# Nanobody side chains at the surface of a MOSC domain-containing protein

The target was a MOSC domain-containing protein from Wenzhouxiangella sp., possibly a single domain of it: MLKYVSLLETRAGGGSRQTGARLKDDGTILIEGHDLGPGVDVFLGAGMTEYEWALSIKPPGVRALKMALACDDDVLAALGQRFSGDASADLQPFLDSNDVPYEFWSRLGE

The starting binder was a nanobody (VHH): QVQLVESGGGSVQAGGSLRLSCAASGVILNLVLMGWFRQAPGKQREFVAAISIHEGTTYYADSVKGRFTITRDNAKNTMYLQMDSLKPEDTAVYYCNAATKYVGRPFEHYWGQGTQVTVSS

Computed backbone of the complex, before any changes:
Amino acid sequence: MLKYVSLLETRAGGGSRQTGARLKDDGTILIEGHDLGPGVDVFLGAGMTEYEWALSIKPPGVRALKMALACDDDVLAALGQRFSGDASADLQPFLDSNDVPYEFWSRLGE
Amino acid sequence: QVQLVESGGGSVQAGGSLRLSCAASGVILNLVLMGWFRQAPGKQREFVAAISIHEGTTYYADSVKGRFTITRDNAKNTMYLQMDSLKPEDTAVYYCNAATKYVGRPFEHYWGQGTQVTVSS
Repeated sequence: MLKYVSLLETRAGGGSRQTGARLKDDGTILIEGHDLGPGVDVFLGAGMTEYEWALSIKPPGVRALKMALACDDDVLAALGQRFSGDASADLQPFLDSNDVPYEFWSRLGE
Repeated sequence: QVQLVESGGGSVQAGGSLRLSCAASGVILNLVLMGWFRQAPGKQREFVAAISIHEGTTYYADSVKGRFTITRDNAKNTMYLQMDSLKPEDTAVYYCNAATKYVGRPFEHYWGQGTQVTVSS
């Protein structure tokens, strides 16, 4: 059973984007990402070049996620198969459409 | 659909103070950042100040550091810009902005209608 899966890893335009999913010991799935580079400066002139984020799905939400994926065992493998590369943009809408609860956190930096 | 409404603009003499408010009408899902921009006649819109939603970290343009303070009232979903030691060059229309981000998608921006700030000599 996977404990980690990479969903997105790209380098372009002087920056990088990374997204992955981890299964924690308490059964929580943590989906997290780290974007670097000039494309992060969403308030032009603020000087932001780093964006970190995390999406936390606790065990009741993991059960809902497994039901939505029709997955009985390796949930990270299922996530990797469906939501890698460009398809990673569909993950959060999929959670919303299937009422999978999660907590979201983010940080912008220089 | 989210609407941002600015208030608190007006006219003051140089050295005076104003406090701008920006209220969001409704829940902004995946909100990451809120901030203020301004545009003087004949100039490009420029960044003034921003506050991150989850950490409360503040950012300021060099031209306003030490004079302007951005804060947010989480309970009221309202952002404020306290403007002290105002100068004639601060005269502009001030716009509220909210930035949202879904994972794997571009940032999206919501803008208010703007509020006029006029600083006389």

On the target, the site spanned strands carrying Arg17, Asp35, Tyr51, Trp53 and Phe104 to Leu108, a loop from Gly39 to Phe43, and helical residues including Ala89 and Gln92. The nanobody contacted it through all three complementarity-determining regions (CDRs) and part of its framework. Numbering is sequential along each chain and follows no antibody scheme.

Nothing was measured in a laboratory: all structures and outcomes were computed. At each step, a script altered the best design so far, the incumbent, and the variant was compared with it.

## CDR3 and CDR1 across the site

The first step, V103I in CDR3, left predicted affinity about level, and the incumbent stayed. Like valine, isoleucine lay against target Trp53 and Gln92 and hydrogen-bonded to Gln92 through its backbone, although contact with target Leu55 was lost. The extra carbon brought no evident benefit.

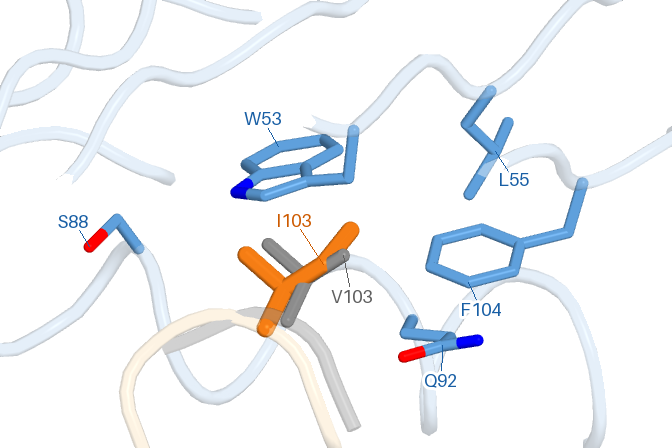
V103I near target Trp53, Leu55 and Gln92, with the old side chain in gray, the new one in orange and target residues in blue. The close-ups each come from a single predicted structure, whose polar contacts are dashed; the text goes by what most predictions agree on, which may be fewer bonds.

With R105L/F107V, both in CDR3, the modelled interaction got stronger, and the variant became the incumbent. Binder Arg105 had hydrogen-bonded to the backbone of target Ala89, whereas leucine made nonpolar contact with that residue. Valine gave up the hold of Phe107 on target Val42 and Tyr51, but binder Val32, Phe37 and Tyr59 gained contacts. A smaller residue may have let the nanobody settle differently, though neither change was tested alone.

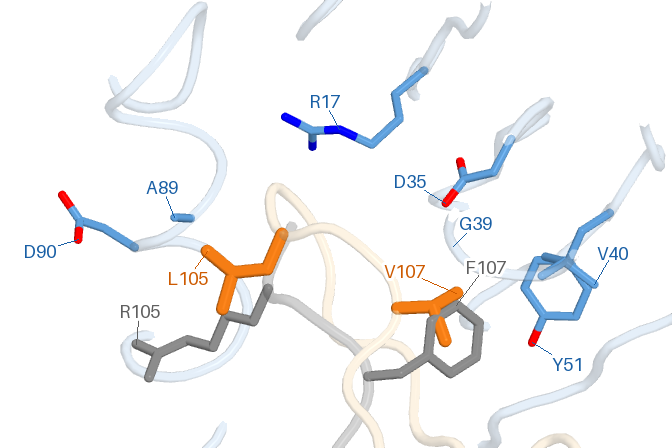
R105L/F107V with target Gly39, Val40, Tyr51 and Ala89.

N30K/P106Q scored below the incumbent and was dropped. In CDR1, Asn30 had hydrogen-bonded to target Gln92, and in CDR3, Pro106 had rested against target Arg17. The variant could not be placed reliably, so losing either that bond or the rigidity of proline might have been responsible.

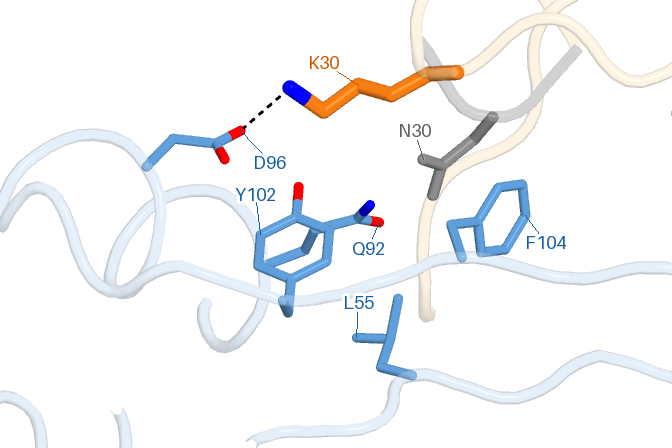
N30K near target Gln92, Asp96 and Phe104.

The predicted effect of L31S/L33I/V103I was negative, and it was not retained. Binder position 31 contributed little as either residue. Ile33 kept the contacts of leucine with target Phe43 and Leu108 and added Leu44, but Ile103 lost target Leu55 and Leu91, and binder Phe37, Phe47 and Tyr59 each lost contact. Since V103I had been neutral earlier, the CDR1 changes were the likelier cause.

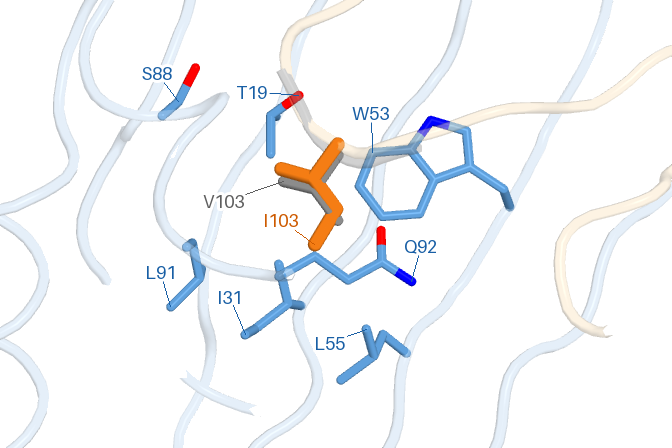
V103I beside target Trp53, Leu55, Leu91 and Gln92.

Predicted affinity rose with L29Q/V32I in CDR1, and both changes were carried forward. Neither residue at binder position 29 engaged the target consistently. Ile32 still met target Tyr51 and Ser106 but lost Phe104, while binder Phe47 and Val107 gained contacts elsewhere. Replacing a possibly exposed leucine with a polar residue was chemically reasonable, but the contacts did not clearly explain the gain.

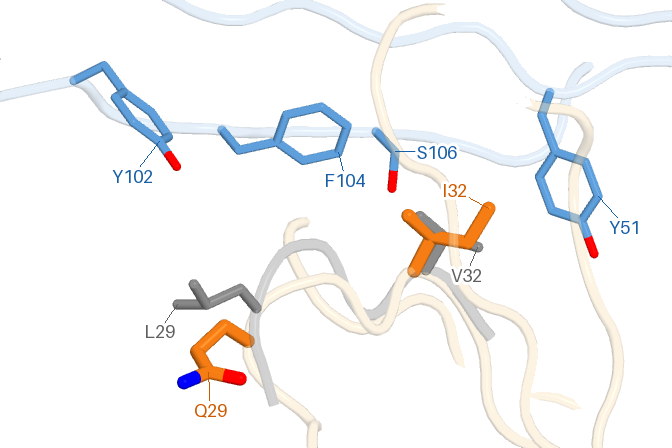
L29Q/V32I with target Tyr51, Tyr102, Phe104 and Ser106.

## The Asp35 and Trp53 patch and its flanks

K101Y/L105H/P106E, all in CDR3, made the modelled interaction much weaker and was rejected. Binder Lys101 had formed a salt bridge with target Asp35 and lain along Trp53 and Phe104, despite the like charge of nearby Arg17. Tyrosine kept Trp53 but lost the bridge. Tyr101 and His105 hydrogen-bonded to target Arg17, and Glu106 formed a salt bridge with it, yet these additions apparently could not compensate.

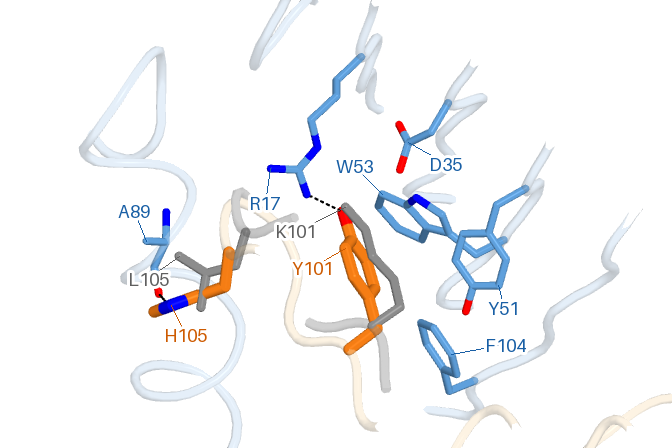
K101Y/L105H with target Arg17, Asp35, Trp53 and Ala89.

A99N/V103F scored far below the incumbent and was set aside. In CDR3, Ala99 had only grazed target Tyr51, while Val103 had fitted against Trp53 and Gln92. No dependable complex emerged. Phenylalanine may have been too large for a space that accepted valine or isoleucine, although asparagine could also have contributed.

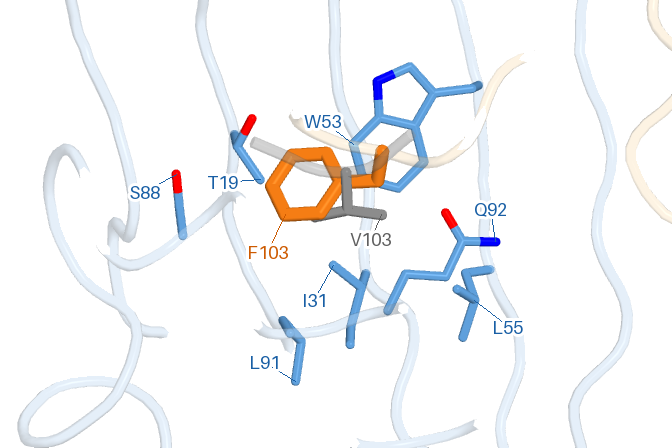
V103F among target Trp53, Leu55, Leu91 and Gln92.

For I32R/H109F the predicted effect was strongly negative, leaving the incumbent in place. Binder Ile32 had contacted target Tyr51 and Ser106, and His109 in CDR3 had lain along the target loop, hydrogen-bonding to the Gly39 backbone. Phenylalanine could not supply that bond, and arginine brought length and charge to a compact nonpolar position. With the variant's placement uncertain, both explanations remained conjectures.

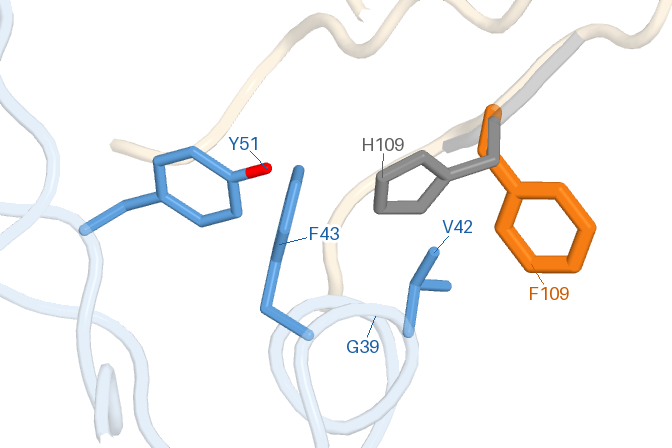
H109F laid onto the earlier design's pose, near target Gly39, Val42 and Phe43.

Predicted affinity fell sharply with K101E/Y102H, which was discarded. Binder position 102 only brushed target Gln92 before and after. Glu101 stayed against target Trp53 and Phe104 and even hydrogen-bonded to Trp53, but it put a negative charge beside Asp35, where lysine had made a salt bridge. That reversal was the more plausible cause.

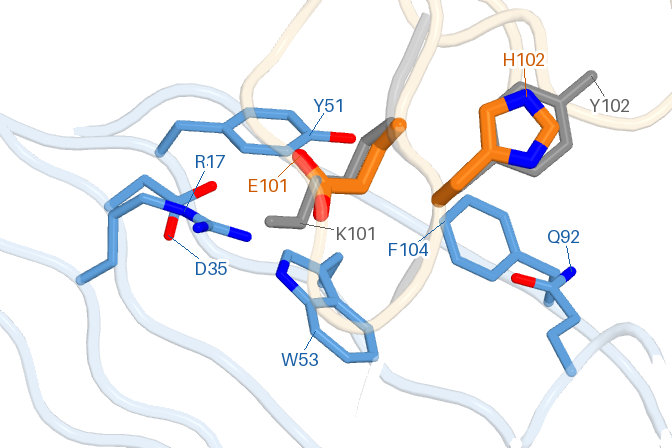
K101E/Y102H with target Arg17, Asp35, Trp53 and Gln92.

## Contacts around Arg17 and Leu108

L33R/G104F greatly weakened the modelled interaction and was not kept. Binder Leu33 had sat among target Phe43, Tyr51 and Leu108, a hydrophobic setting ill suited to charge. In CDR3, Gly104 had hydrogen-bonded through its backbone to target Arg17, an approach that a large ring might obstruct. The prediction gave no trustworthy arrangement in which to check either idea.

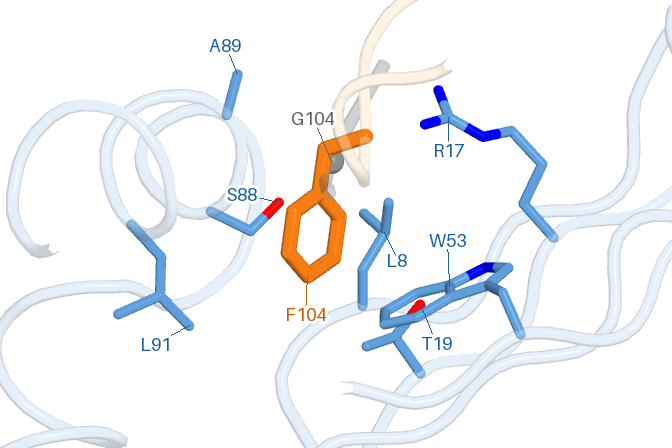
G104F near target Arg17, Thr19, Trp53 and Ala89.

The variant I32Y/L105E/P106Y also scored far below the incumbent and was abandoned. It altered the binder residues facing target Tyr51 and Ser106, Ala89, and Arg17, respectively, and its position on the target was unresolved. Added bulk, a charge against alanine and a more flexible CDR3 were all possible causes.

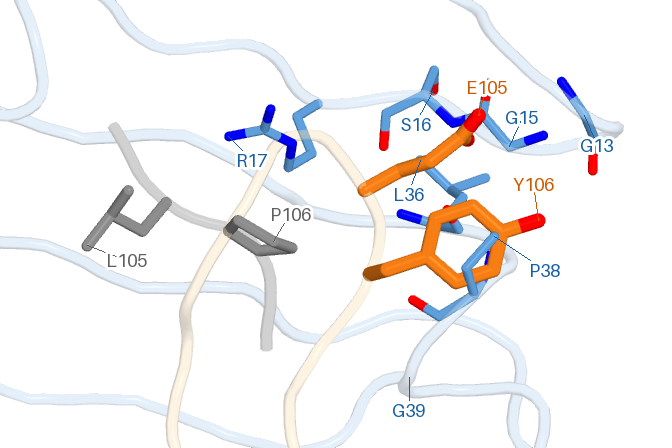
L105E/P106Y laid onto the earlier design's pose, near target Ser16, Arg17 and Pro38.

L33D/G104Q/L105D had a large negative predicted effect, and the incumbent stood. Aspartates replaced the leucines that had met target Phe43, Tyr51, Leu108 and Ala89, while glutamine added a side chain where glycine had approached Arg17. Burying carboxylates against nonpolar groups is generally costly, but no reliable model showed whether that happened here.

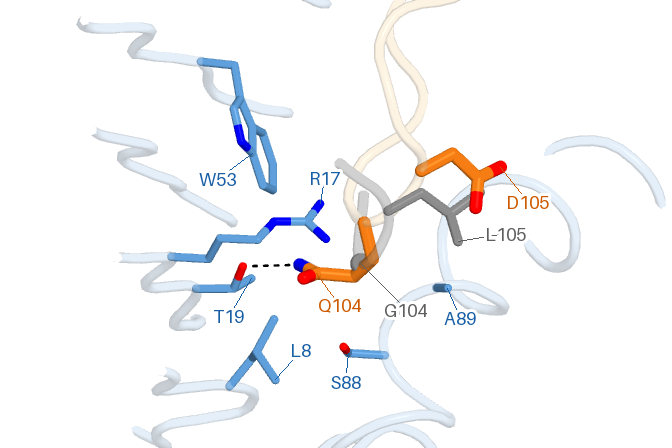
G104Q/L105D near target Arg17, Trp53, Ser88 and Ala89.

## Tyr51 and the adjoining target loop

The single change A99R raised predicted affinity and gave a new incumbent. Where alanine had hardly reached target Tyr51, arginine lay against Tyr51 and Val42 and hydrogen-bonded to Tyr51. Binder Asn30 also regained its bond to target Gln92, although Phe47, Tyr59 and Val107 shed contacts. A long side chain with a hydrogen-bonding tip seemed to fill previously unused space.

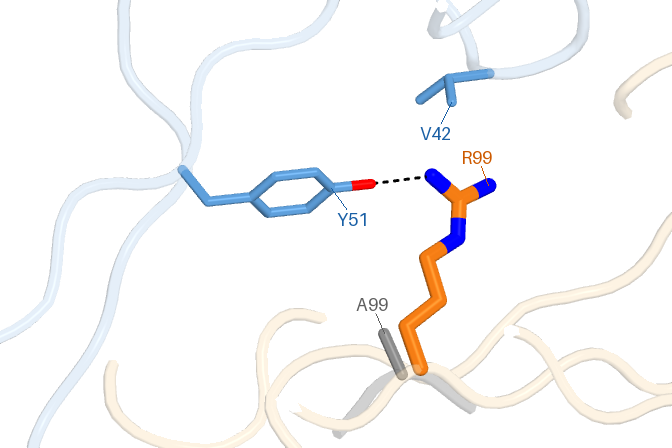
A99R with target Val42 and Tyr51.

T57N/T100V/H109D strengthened the modelled interaction and was adopted. None of the new residues, Asn57 in CDR2 or Val100 and Asp109 in CDR3, made persistent contact, and the outgoing His109 had by then only skimmed target Tyr51. The gains appeared in CDR1, where Gln29 hydrogen-bonded to target Tyr102, and Asn30 and Ile32 met target Phe104. The benefit was presumably indirect and could not be assigned to one change.

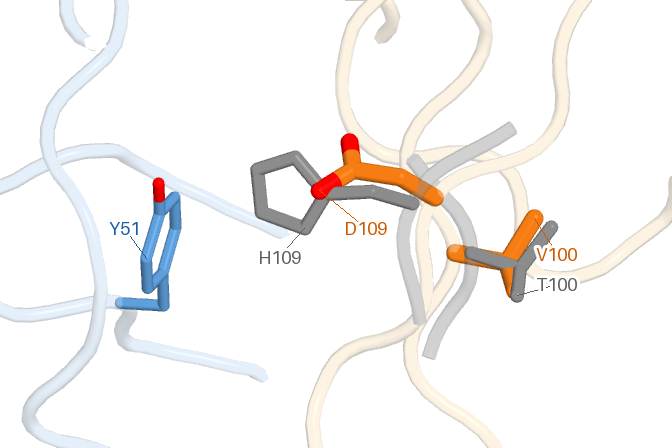
T100V/H109D with target Tyr51.

Q29L/R99L lowered predicted affinity and was rejected. Binder Leu29 exchanged the hydrogen bond to target Tyr102 for nonpolar contact with Tyr102 and Phe104. Arg99 had been hydrogen-bonding to target Tyr51 and the backbones of Pro38 and Gly39, whereas leucine merely grazed Val40. Considering the result of A99R, losing these bonds probably mattered.

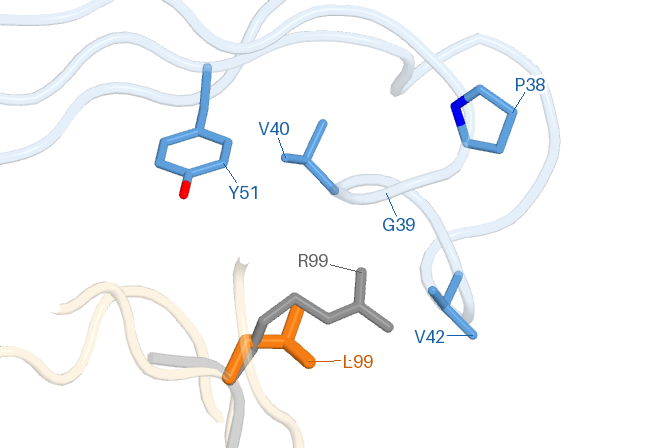
R99L with target Pro38, Gly39, Val40 and Tyr51.

With Q29L/K101R/V107F the design scored far below the incumbent and went no further. Binder Leu29 again lacked the bond to target Tyr102. Arg101 preserved the salt bridge with target Asp35 but moved from Trp53 to Tyr51, Phe107 added contact with target Val40, and Pro106 lost target Arg17. Keeping the positive charge was not enough in this combination, perhaps because the larger residues displaced CDR3.

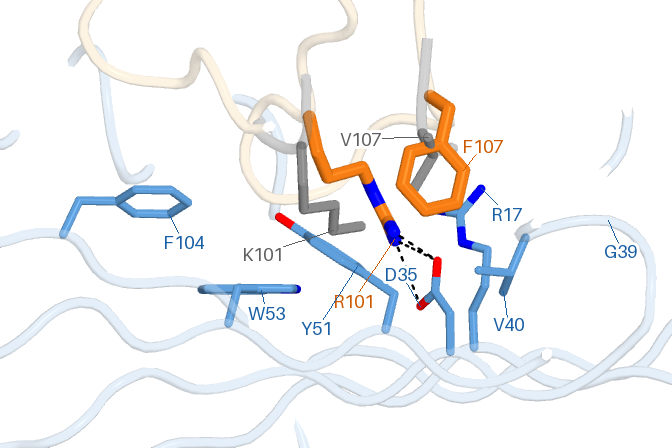
K101R/V107F with target Arg17, Asp35, Val40, Tyr51 and Trp53.

## CDR2 and the Phe104 to Leu108 strand

On its own, S52G in CDR2 made the modelled interaction weaker, and serine was retained. It had made only marginal contact with target Leu108, and glycine made no lasting contact. So small a loss hardly explained the result; glycine may have loosened the loop.

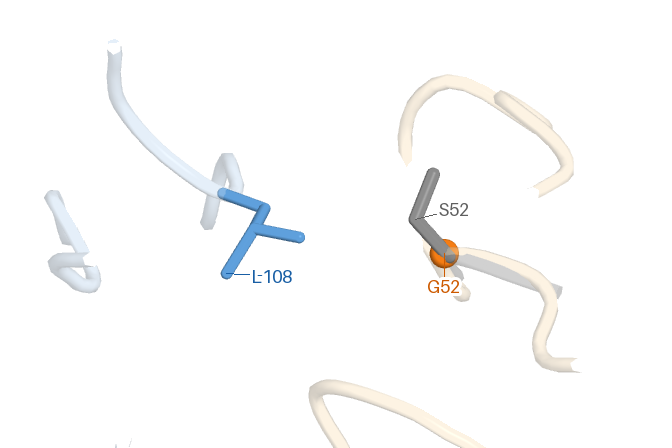
S52G near target Leu108.

The predicted effect of L31N/S52K/K101D was strongly negative, so the incumbent remained. Binder Leu31 had been at the fringe of target Phe104 and Ser106, and Ser52 at that of Leu108. The variant found no convincing placement. Aspartate in place of Lys101 would be expected to repel target Asp35, though the other changes may have added to the loss.

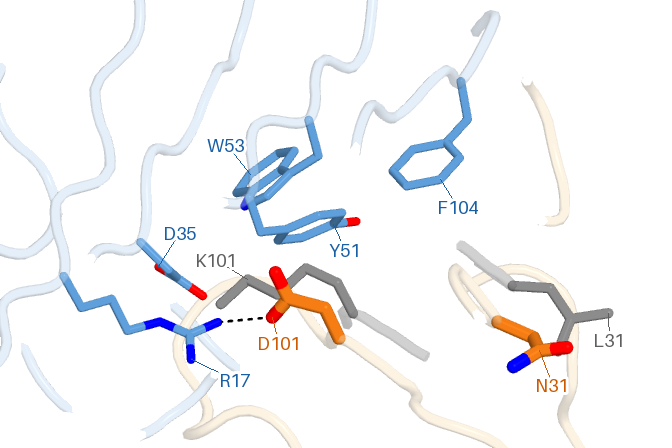
L31N/K101D with target Arg17, Asp35, Trp53 and Phe104.

E55G in CDR2 reduced predicted affinity and was not carried forward. Glutamate had rested against target Arg107, whereas glycine lost touch with the target, and neighbouring binder His54 lost its close fit against target Ser106. Although no salt bridge had been seen, glutamate appeared to help hold CDR2 along this strand.

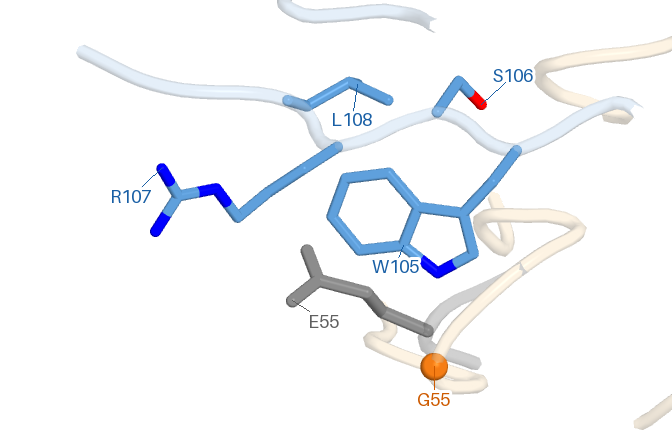
E55G with target Trp105, Ser106, Arg107 and Leu108.

## What the predictions favor at this site

The best design was the incumbent established by T57N/T100V/H109D, which also carried R105L/F107V, L29Q/V32I and A99R. It scored far above the starting nanobody, and its interface was predicted with confidence.

Its sequence was: QVQLVESGGGSVQAGGSLRLSCAASGVIQNLILMGWFRQAPGKQREFVAAISIHEGNTYYADSVKGRFTITRDNAKNTMYLQMDSLKPEDTAVYYCNARVKYVGLPVEDYWGQGTQVTVSS

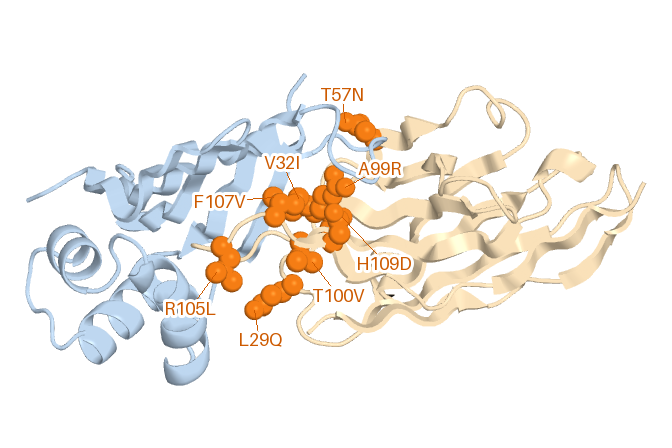
The final complex, with the target in pale blue, the binder in pale orange and side chains that differ from the start as orange spheres.

The predictions favored a CDR3 combining polar anchors with compact nonpolar residues. The clearest gain was arginine at binder position 99, long enough to hydrogen-bond to target Tyr51 and the Pro38 and Gly39 backbone. Binder position 101 favored lysine, which paired with target Asp35 while lying along Trp53, although every replacement there came with other changes. Position 103 suited valine or isoleucine against target Trp53 and Gln92. Binder Gly104 and Pro106 met target Arg17, Leu105 covered Ala89, and Val107 adjoined Tyr51.

In CDR1, the favored design had hydrogen-bonding amides at positions 29 and 30, facing target Tyr102 and Gln92, and aliphatic residues at 32 and 33, facing Tyr51, Phe104, Val40 and Leu108. In CDR2, His54 hydrogen-bonded to the target strand at Phe104 and Ser106, and Glu55 met Arg107. Binder Phe37, Arg45, Phe47, Tyr59 and Trp111, never varied, covered the target's Val40 to Phe43 loop.

Single changes argued against glycine at binder positions 52 and 55. Combined changes argued, less conclusively, against acidic residues at 101 and 105, charge at 32 and 33, large rings at 32 and 103, any side chain at 104, and loss of Pro106. The predictions favored preserving the close fit of CDR3 over adding bulk or further bonds to target Arg17.